Interviewer: What surface of the target does the binder cover?

Designer: A mostly helical patch on an endonuclease VII domain-containing protein from Pseudonocardiaceae. It mixes exposed leucines and tyrosines with acidic side chains, and is bordered by loops and a stretch of strand. The structures and binding effects here are all computed estimates, and only experiments could confirm them.

Interviewer: The target sequence is: MSRERYHRTLADQRDRRYRSRYGISSEQVDLLRYEQGYCCAICGRAESDLTQGLVVDHCHITDTVRALLCTTCNAGIGQFQDSPDLLRAAVAYLARADELIATYESERDYE

The starting design, an 83-residue minibinder, is: PPVEEDENETEAERERRRAAEERIREIMRELLDAHNGGDEISPDEARELLIELEKIEKAPPLSDNFMFLARILMRILRRIIRQ

Modelled complex:
Amino acid sequence: MSRERYHRTLADQRDRRYRSRYGISSEQVDLLRYEQGYCCAICGRAESDLTQGLVVDHCHITDTVRALLCTTCNAGIGQFQDSPDLLRAAVAYLARADELIATYESERDYE
Amino acid sequence: PPVEEDENETEAERERRRAAEERIREIMRELLDAHNGGDEISPDEARELLIELEKIEKAPPLSDNFMFLARILMRILRRIIRQ
């Protein structure tokens, strides 16, 4: 039996893609959209402001869906290998960089 | 039966898991229906559904996707209760 038999409508194609790639139905995705208030779970941007809408974020370790994200946040998490440790390091880096910029602007001295 | 601790599920265990999973789907559809203009779910009904889902979550293991779905449903129900 071939999955190609189910490529007859866009709705069926989306449901099959979700099921095959993530193991969830399109109804489950709709529930997530509802639960998230139709916003990206990280940055809070509304799906109505996103050209690609919300996309599924999937945890490679647990093989489960985490949430729906805008494409930017989803790609960003992936660039940091889904690693909270790397993300925390990036946060610390940015916080220190912001402090350096503020110091530079107020004093214009060389640290 | 001596096989259920580390073995594949017994048929009775499988039936309970399937029933729990089907119940989770029913609750999901009820919440989506209410959200999409159907009958609203009262805070009292939401409380009862939440208690039911908490029992299901503590029962024999669900698949990871159904555990996740149950937790999403519980978050929505808690929000309804707090309104």

How do they fit together?

Designer: The binder's first helix lies along the target from E27 to Y38. Its third helix covers target L31, L32 and E35, and reaches the strand residues V65 and R66. Both chains have an L31 and an L32, so it matters which chain is meant.

Interviewer: The first candidate carries I72Y, in the binder's third helix. How does it fare?

Designer: Predicted affinity falls sharply. Binder I72 sits against target L31, L32 and E35, in the middle of the patch, and with tyrosine there is no reliable bound arrangement. A compact, branched side chain probably fits between those residues in a way that a long ring with a polar tip cannot. The starting design remains the current lead.

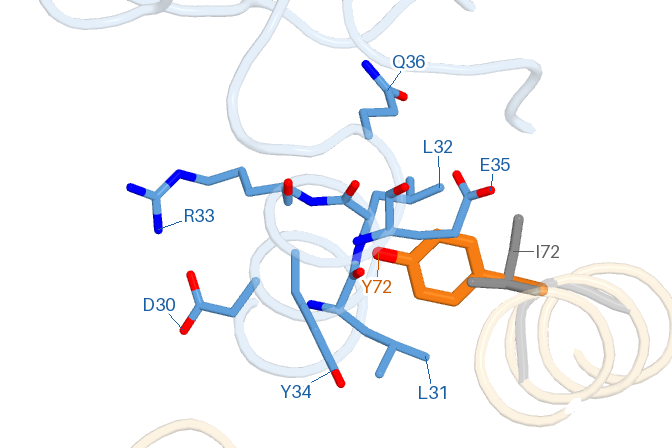
I72Y near target L31, L32 and E35, with the old side chain in gray, the new one in orange and target residues in blue. Dashes in these pictures mark polar contacts in a single prediction; the discussion ignores those that don't recur across predictions.

Interviewer: What about E11P, in the first helix?

Designer: It is predicted to be tolerated, with no real gain, and is not kept. Neither glutamate nor proline makes a lasting contact with the target. Proline often disrupts helices, but this position is near the helix's beginning, where it is more easily accommodated.

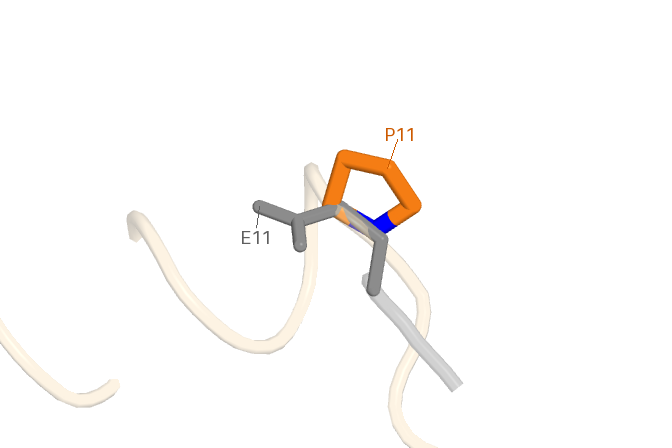
E11P, with no target residue close enough to be drawn.

Interviewer: And F68V, in the third helix?

Designer: That candidate ranks far worse. The ring of binder F68 rests on target L32, V65 and R66, linking the helical patch to the strand. With valine, the complex has no dependable placement. Valine is hydrophobic too, but is probably too short to span that gap, and it is less comfortable in a helix.

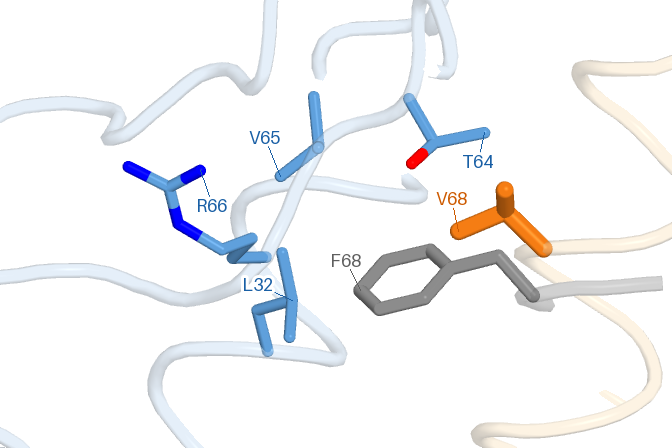
F68V beside target L32, T64, V65 and R66.

Interviewer: What does L31E do, in the binder's first helix?

Designer: It is predicted to be highly damaging. Binder L31 only grazes target Y34, yet the glutamate version yields no trustworthy docking. So slight a contact does not explain the loss. The leucine may support the binder's own fold, or a negative charge may be unwelcome near this acidic surface.

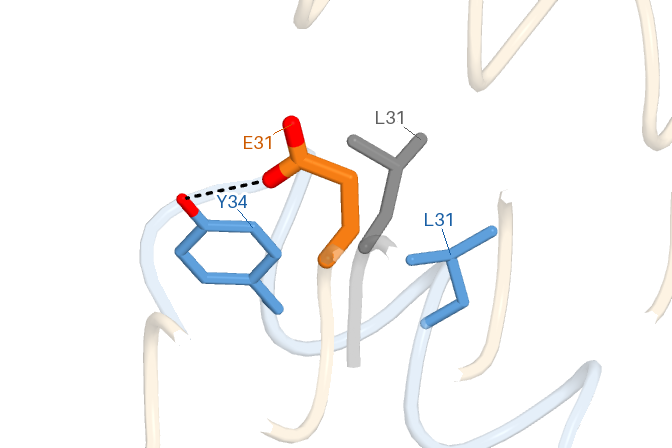
Binder L31E near target L31 and Y34.

Interviewer: How does R29K+H35W compare with the current lead?

Designer: It ranks much worse. Binder R29 lies against target E27 and forms a salt bridge with it, while binder H35 nestles against target Y34 and Y38 and hydrogen-bonds to Y38. The new pair leaves the binding mode uncertain. Lysine keeps the charge but has less reach, and tryptophan is much larger than histidine, with different hydrogen-bonding geometry. Either could be responsible.

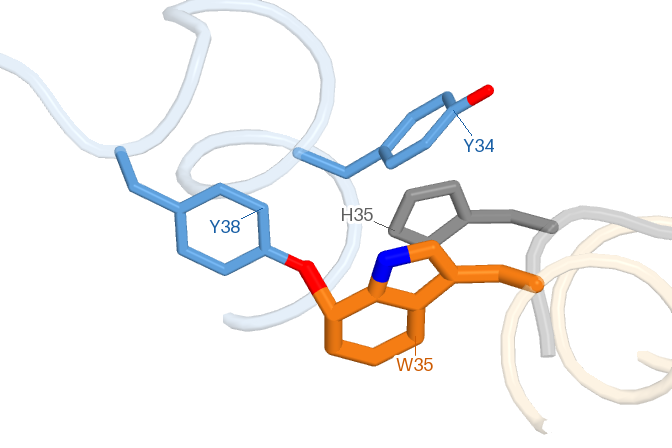
H35W beside target Y34 and Y38.

Interviewer: And M28Y+H35I?

Designer: Predicted affinity decreases steeply, and no convincing complex emerges. Binder M28 fits along target E27, Q28 and L31, where a flexible chain may settle more easily than a rigid ring. Isoleucine at binder position 35 cannot make the hydrogen bond to target Y38. Both pairs that replace H35 do badly, which suggests that it matters, but neither isolates it.

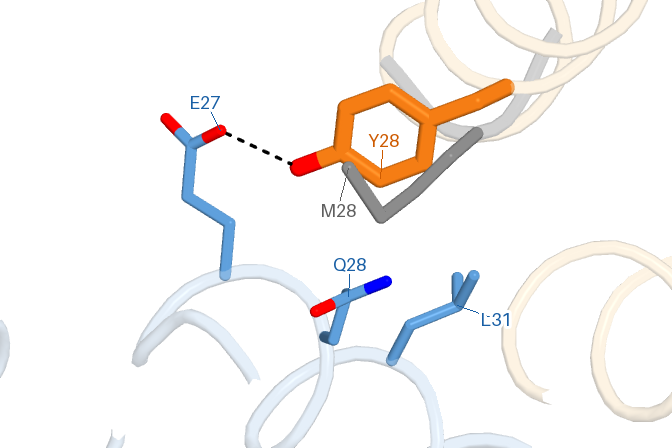
M28Y beside target E27, Q28 and L31.

Interviewer: What happens with R75Q, in the third helix?

Designer: There is a large fall in predicted affinity. Binder R75 forms a salt bridge with target E35, and the glutamine version has no well-defined position on the target. Glutamine can hydrogen-bond, but it is shorter and neutral, so the likely lesson is that this site needs a positive charge within reach of the carboxylate.

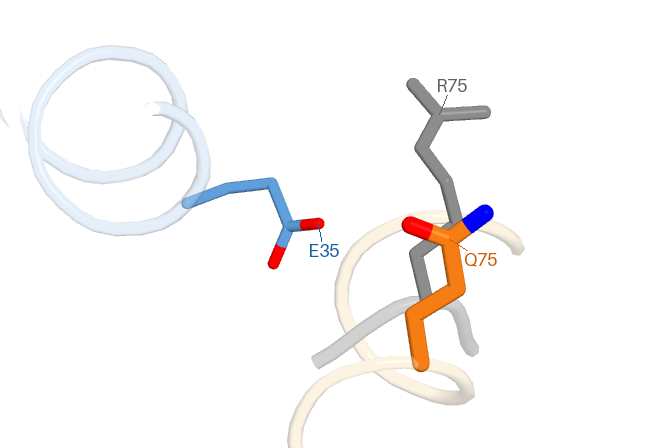
R75Q near target E35.

Interviewer: What about I72M+R75I?

Designer: The pair is predicted to be very damaging, and how it would dock is unclear. Methionine changes the shape that meets target L31, L32 and E35, while isoleucine removes the salt bridge from binder position 75. Since R75Q alone does so badly, the lost charge could be enough, and methionine cannot be judged separately.

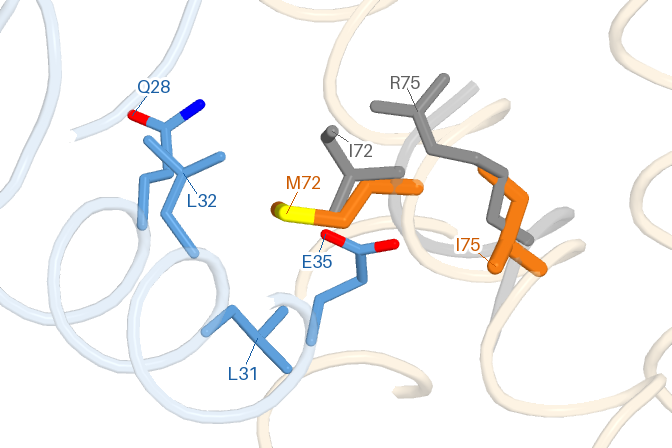
I72M+R75I near target Q28, L31, L32 and E35.

Interviewer: How does N65M fare, early in the third helix?

Designer: Predicted affinity rises, and this candidate becomes the current lead. Binder N65 hydrogen-bonds to the backbone of target Y22 and G23 and rests on I24. Methionine gives up those bonds and only brushes target G23 and Q28, while binder F68 loses its contact with target V65. These contacts do not explain the gain. Methionine's greater tendency to form helices might contribute.

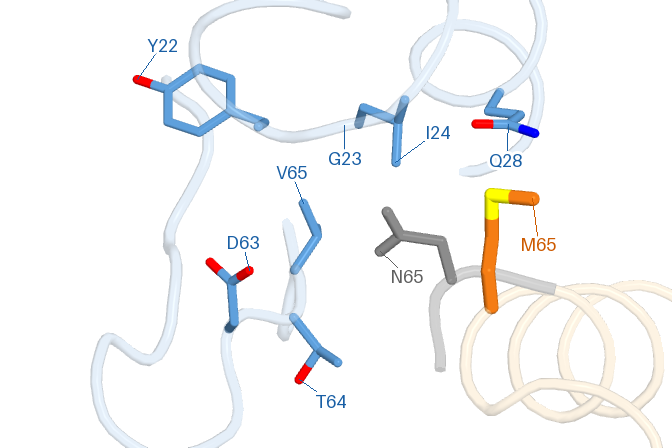
N65M among target Y22, G23, I24, Q28 and V65.

Interviewer: What does R25N+L69I do on that background?

Designer: It is predicted to be advantageous, so both substitutions join M65 in the current lead. Binder position 25 has no persistent target contact before or after, and I69 sits on target Q28 just as the leucine does. Nearby, binder R79 gains packing against target E35 while R75 loses some, though its salt bridge remains. A subtle adjustment of the third helix is plausible, but neither substitution can take the credit alone.

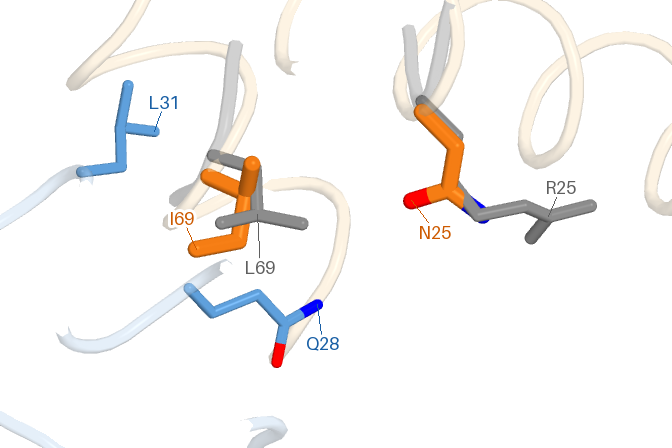
R25N+L69I, with target Q28 and L31.

Interviewer: And D64Y+R79M, toward opposite ends of the third helix?

Designer: Predicted affinity decreases, so the current lead stands. Binder D64 has no stable contact in the current lead, and tyrosine picks up packing against target T64. But binder R79 lies against target E35, forms a salt bridge with it and hydrogen-bonds to its backbone, and methionine keeps none of that. The lost arginine is the likelier cause, though the tyrosine could contribute.

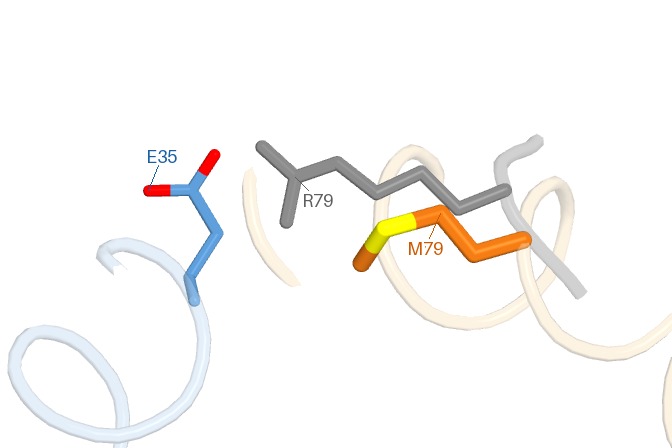
R79M near target E35.

Interviewer: What happens with M65N, which restores the original residue?

Designer: The candidate ranks about the same, and methionine stays. In the current lead, binder M65 lies against target I24 and V65. Asparagine instead hydrogen-bonds to target Q28 and the backbone of G23. This edge apparently accepts either nonpolar packing or polar bonding, and methionine's earlier advantage is not evident once N25 and I69 are present.

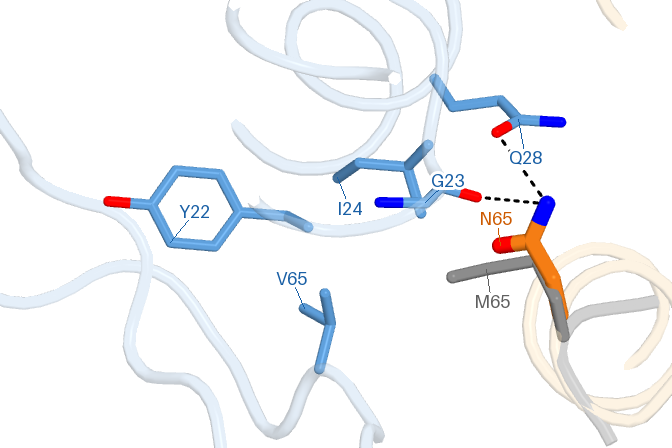
M65N among target Y22, G23, I24, Q28 and V65.

Interviewer: What about P2R, in the binder's opening loop?

Designer: Predicted affinity holds level, and the substitution is not adopted. Neither residue engages the target consistently. A positive charge seems to offer little without an acidic partner close by.

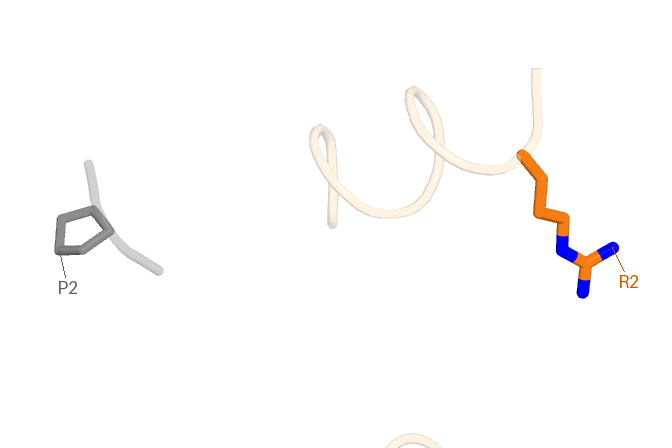
P2R, with no target residue near enough to show.

Interviewer: And P2R+R82A?

Designer: The ranking is again essentially unchanged, and the current lead stays. Both binder positions lack regular target contact, before and after. Unlike R75 and R79, binder R82 has no salt bridge to the target to lose, which probably explains why alanine is tolerated.

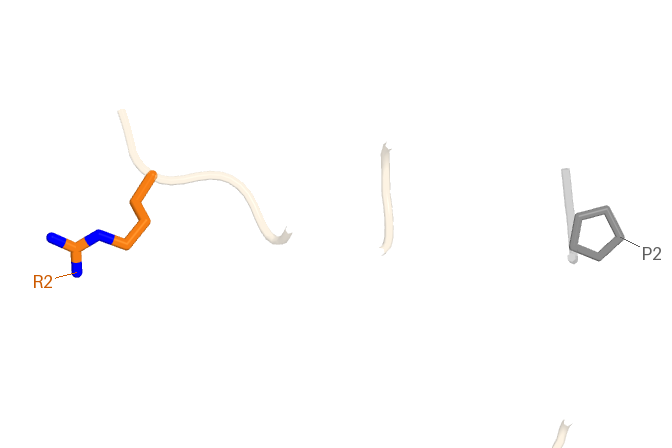
P2R from the P2R+R82A candidate, with no target residue in range.

Interviewer: How does L73Y fare, in the third helix?

Designer: It ranks far worse. Binder L73 presses on target L31, which is also covered by binder M28, I72 and I76. With tyrosine, no credible bound position is found. As at position 72, the likely trouble is a bulky, polar-tipped ring in a closely packed aliphatic cluster.

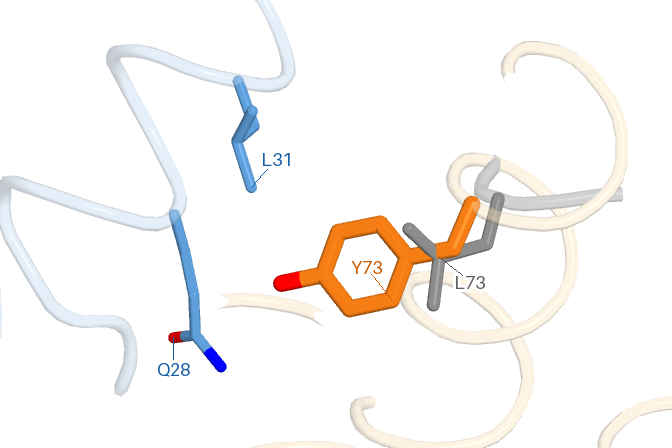
L73Y beside target Q28 and L31.

Interviewer: What about L49F+D64R, in the second and third helices?

Designer: The pair is predicted to be tolerated but no better, so it is not carried forward. Binder position 49 stays out of steady contact. Binder R64, unlike the aspartate, leans on target T64 and hydrogen-bonds to the backbone of T62. Binder L31 also gains packing on target Y34, and binder E40 a hydrogen bond to it. Extra contacts at the rim need not raise predicted affinity, perhaps because exposed polar groups are already well satisfied by water.

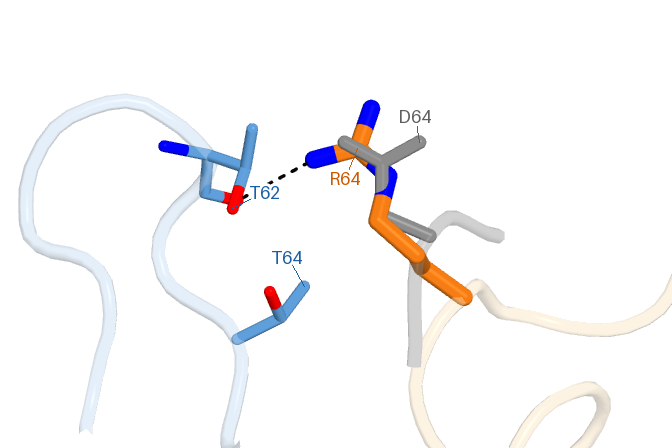
D64R beside target T62 and T64.

Interviewer: Which design is best overall?

Designer: The one carrying R25N+N65M+L69I. It ranks far better than the start, and its interface is predicted with confidence. Its sequence is: PPVEEDENETEAERERRRAAEERINEIMRELLDAHNGGDEISPDEARELLIELEKIEKAPPLSDMFMFIARILMRILRRIIRQ

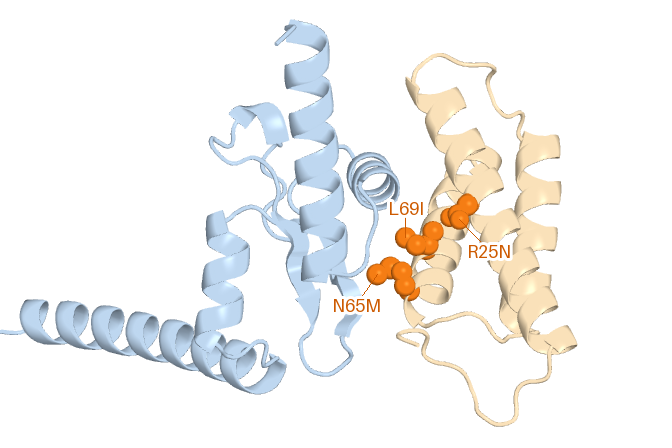
The final complex, with the target in pale blue, the binder in pale orange and side chains that differ from the start as orange spheres.

Interviewer: What does this target want from a binder?

Designer: The predictions favor a closely fitted hydrophobic center over target L31 and L32. Binder M28, L32, I72, L73 and I76 provide it with aliphatic or flexible nonpolar side chains, while the larger ring of F68 reaches across to the strand. Around that center, they favor arginines at binder positions 75 and 79 for target E35. The best design also keeps R29 for target E27 and H35 for target Y34 and Y38, although the evidence for those, as for M28 and R79, comes from paired substitutions.

Binder position 65 accepts methionine or asparagine in the final background, and N25 with I69 is favored as a pair. The predictions argue against tyrosine at binder position 72 or 73, shrinking F68 to valine, putting glutamate in place of binder L31, or removing the positive charges that face target E35.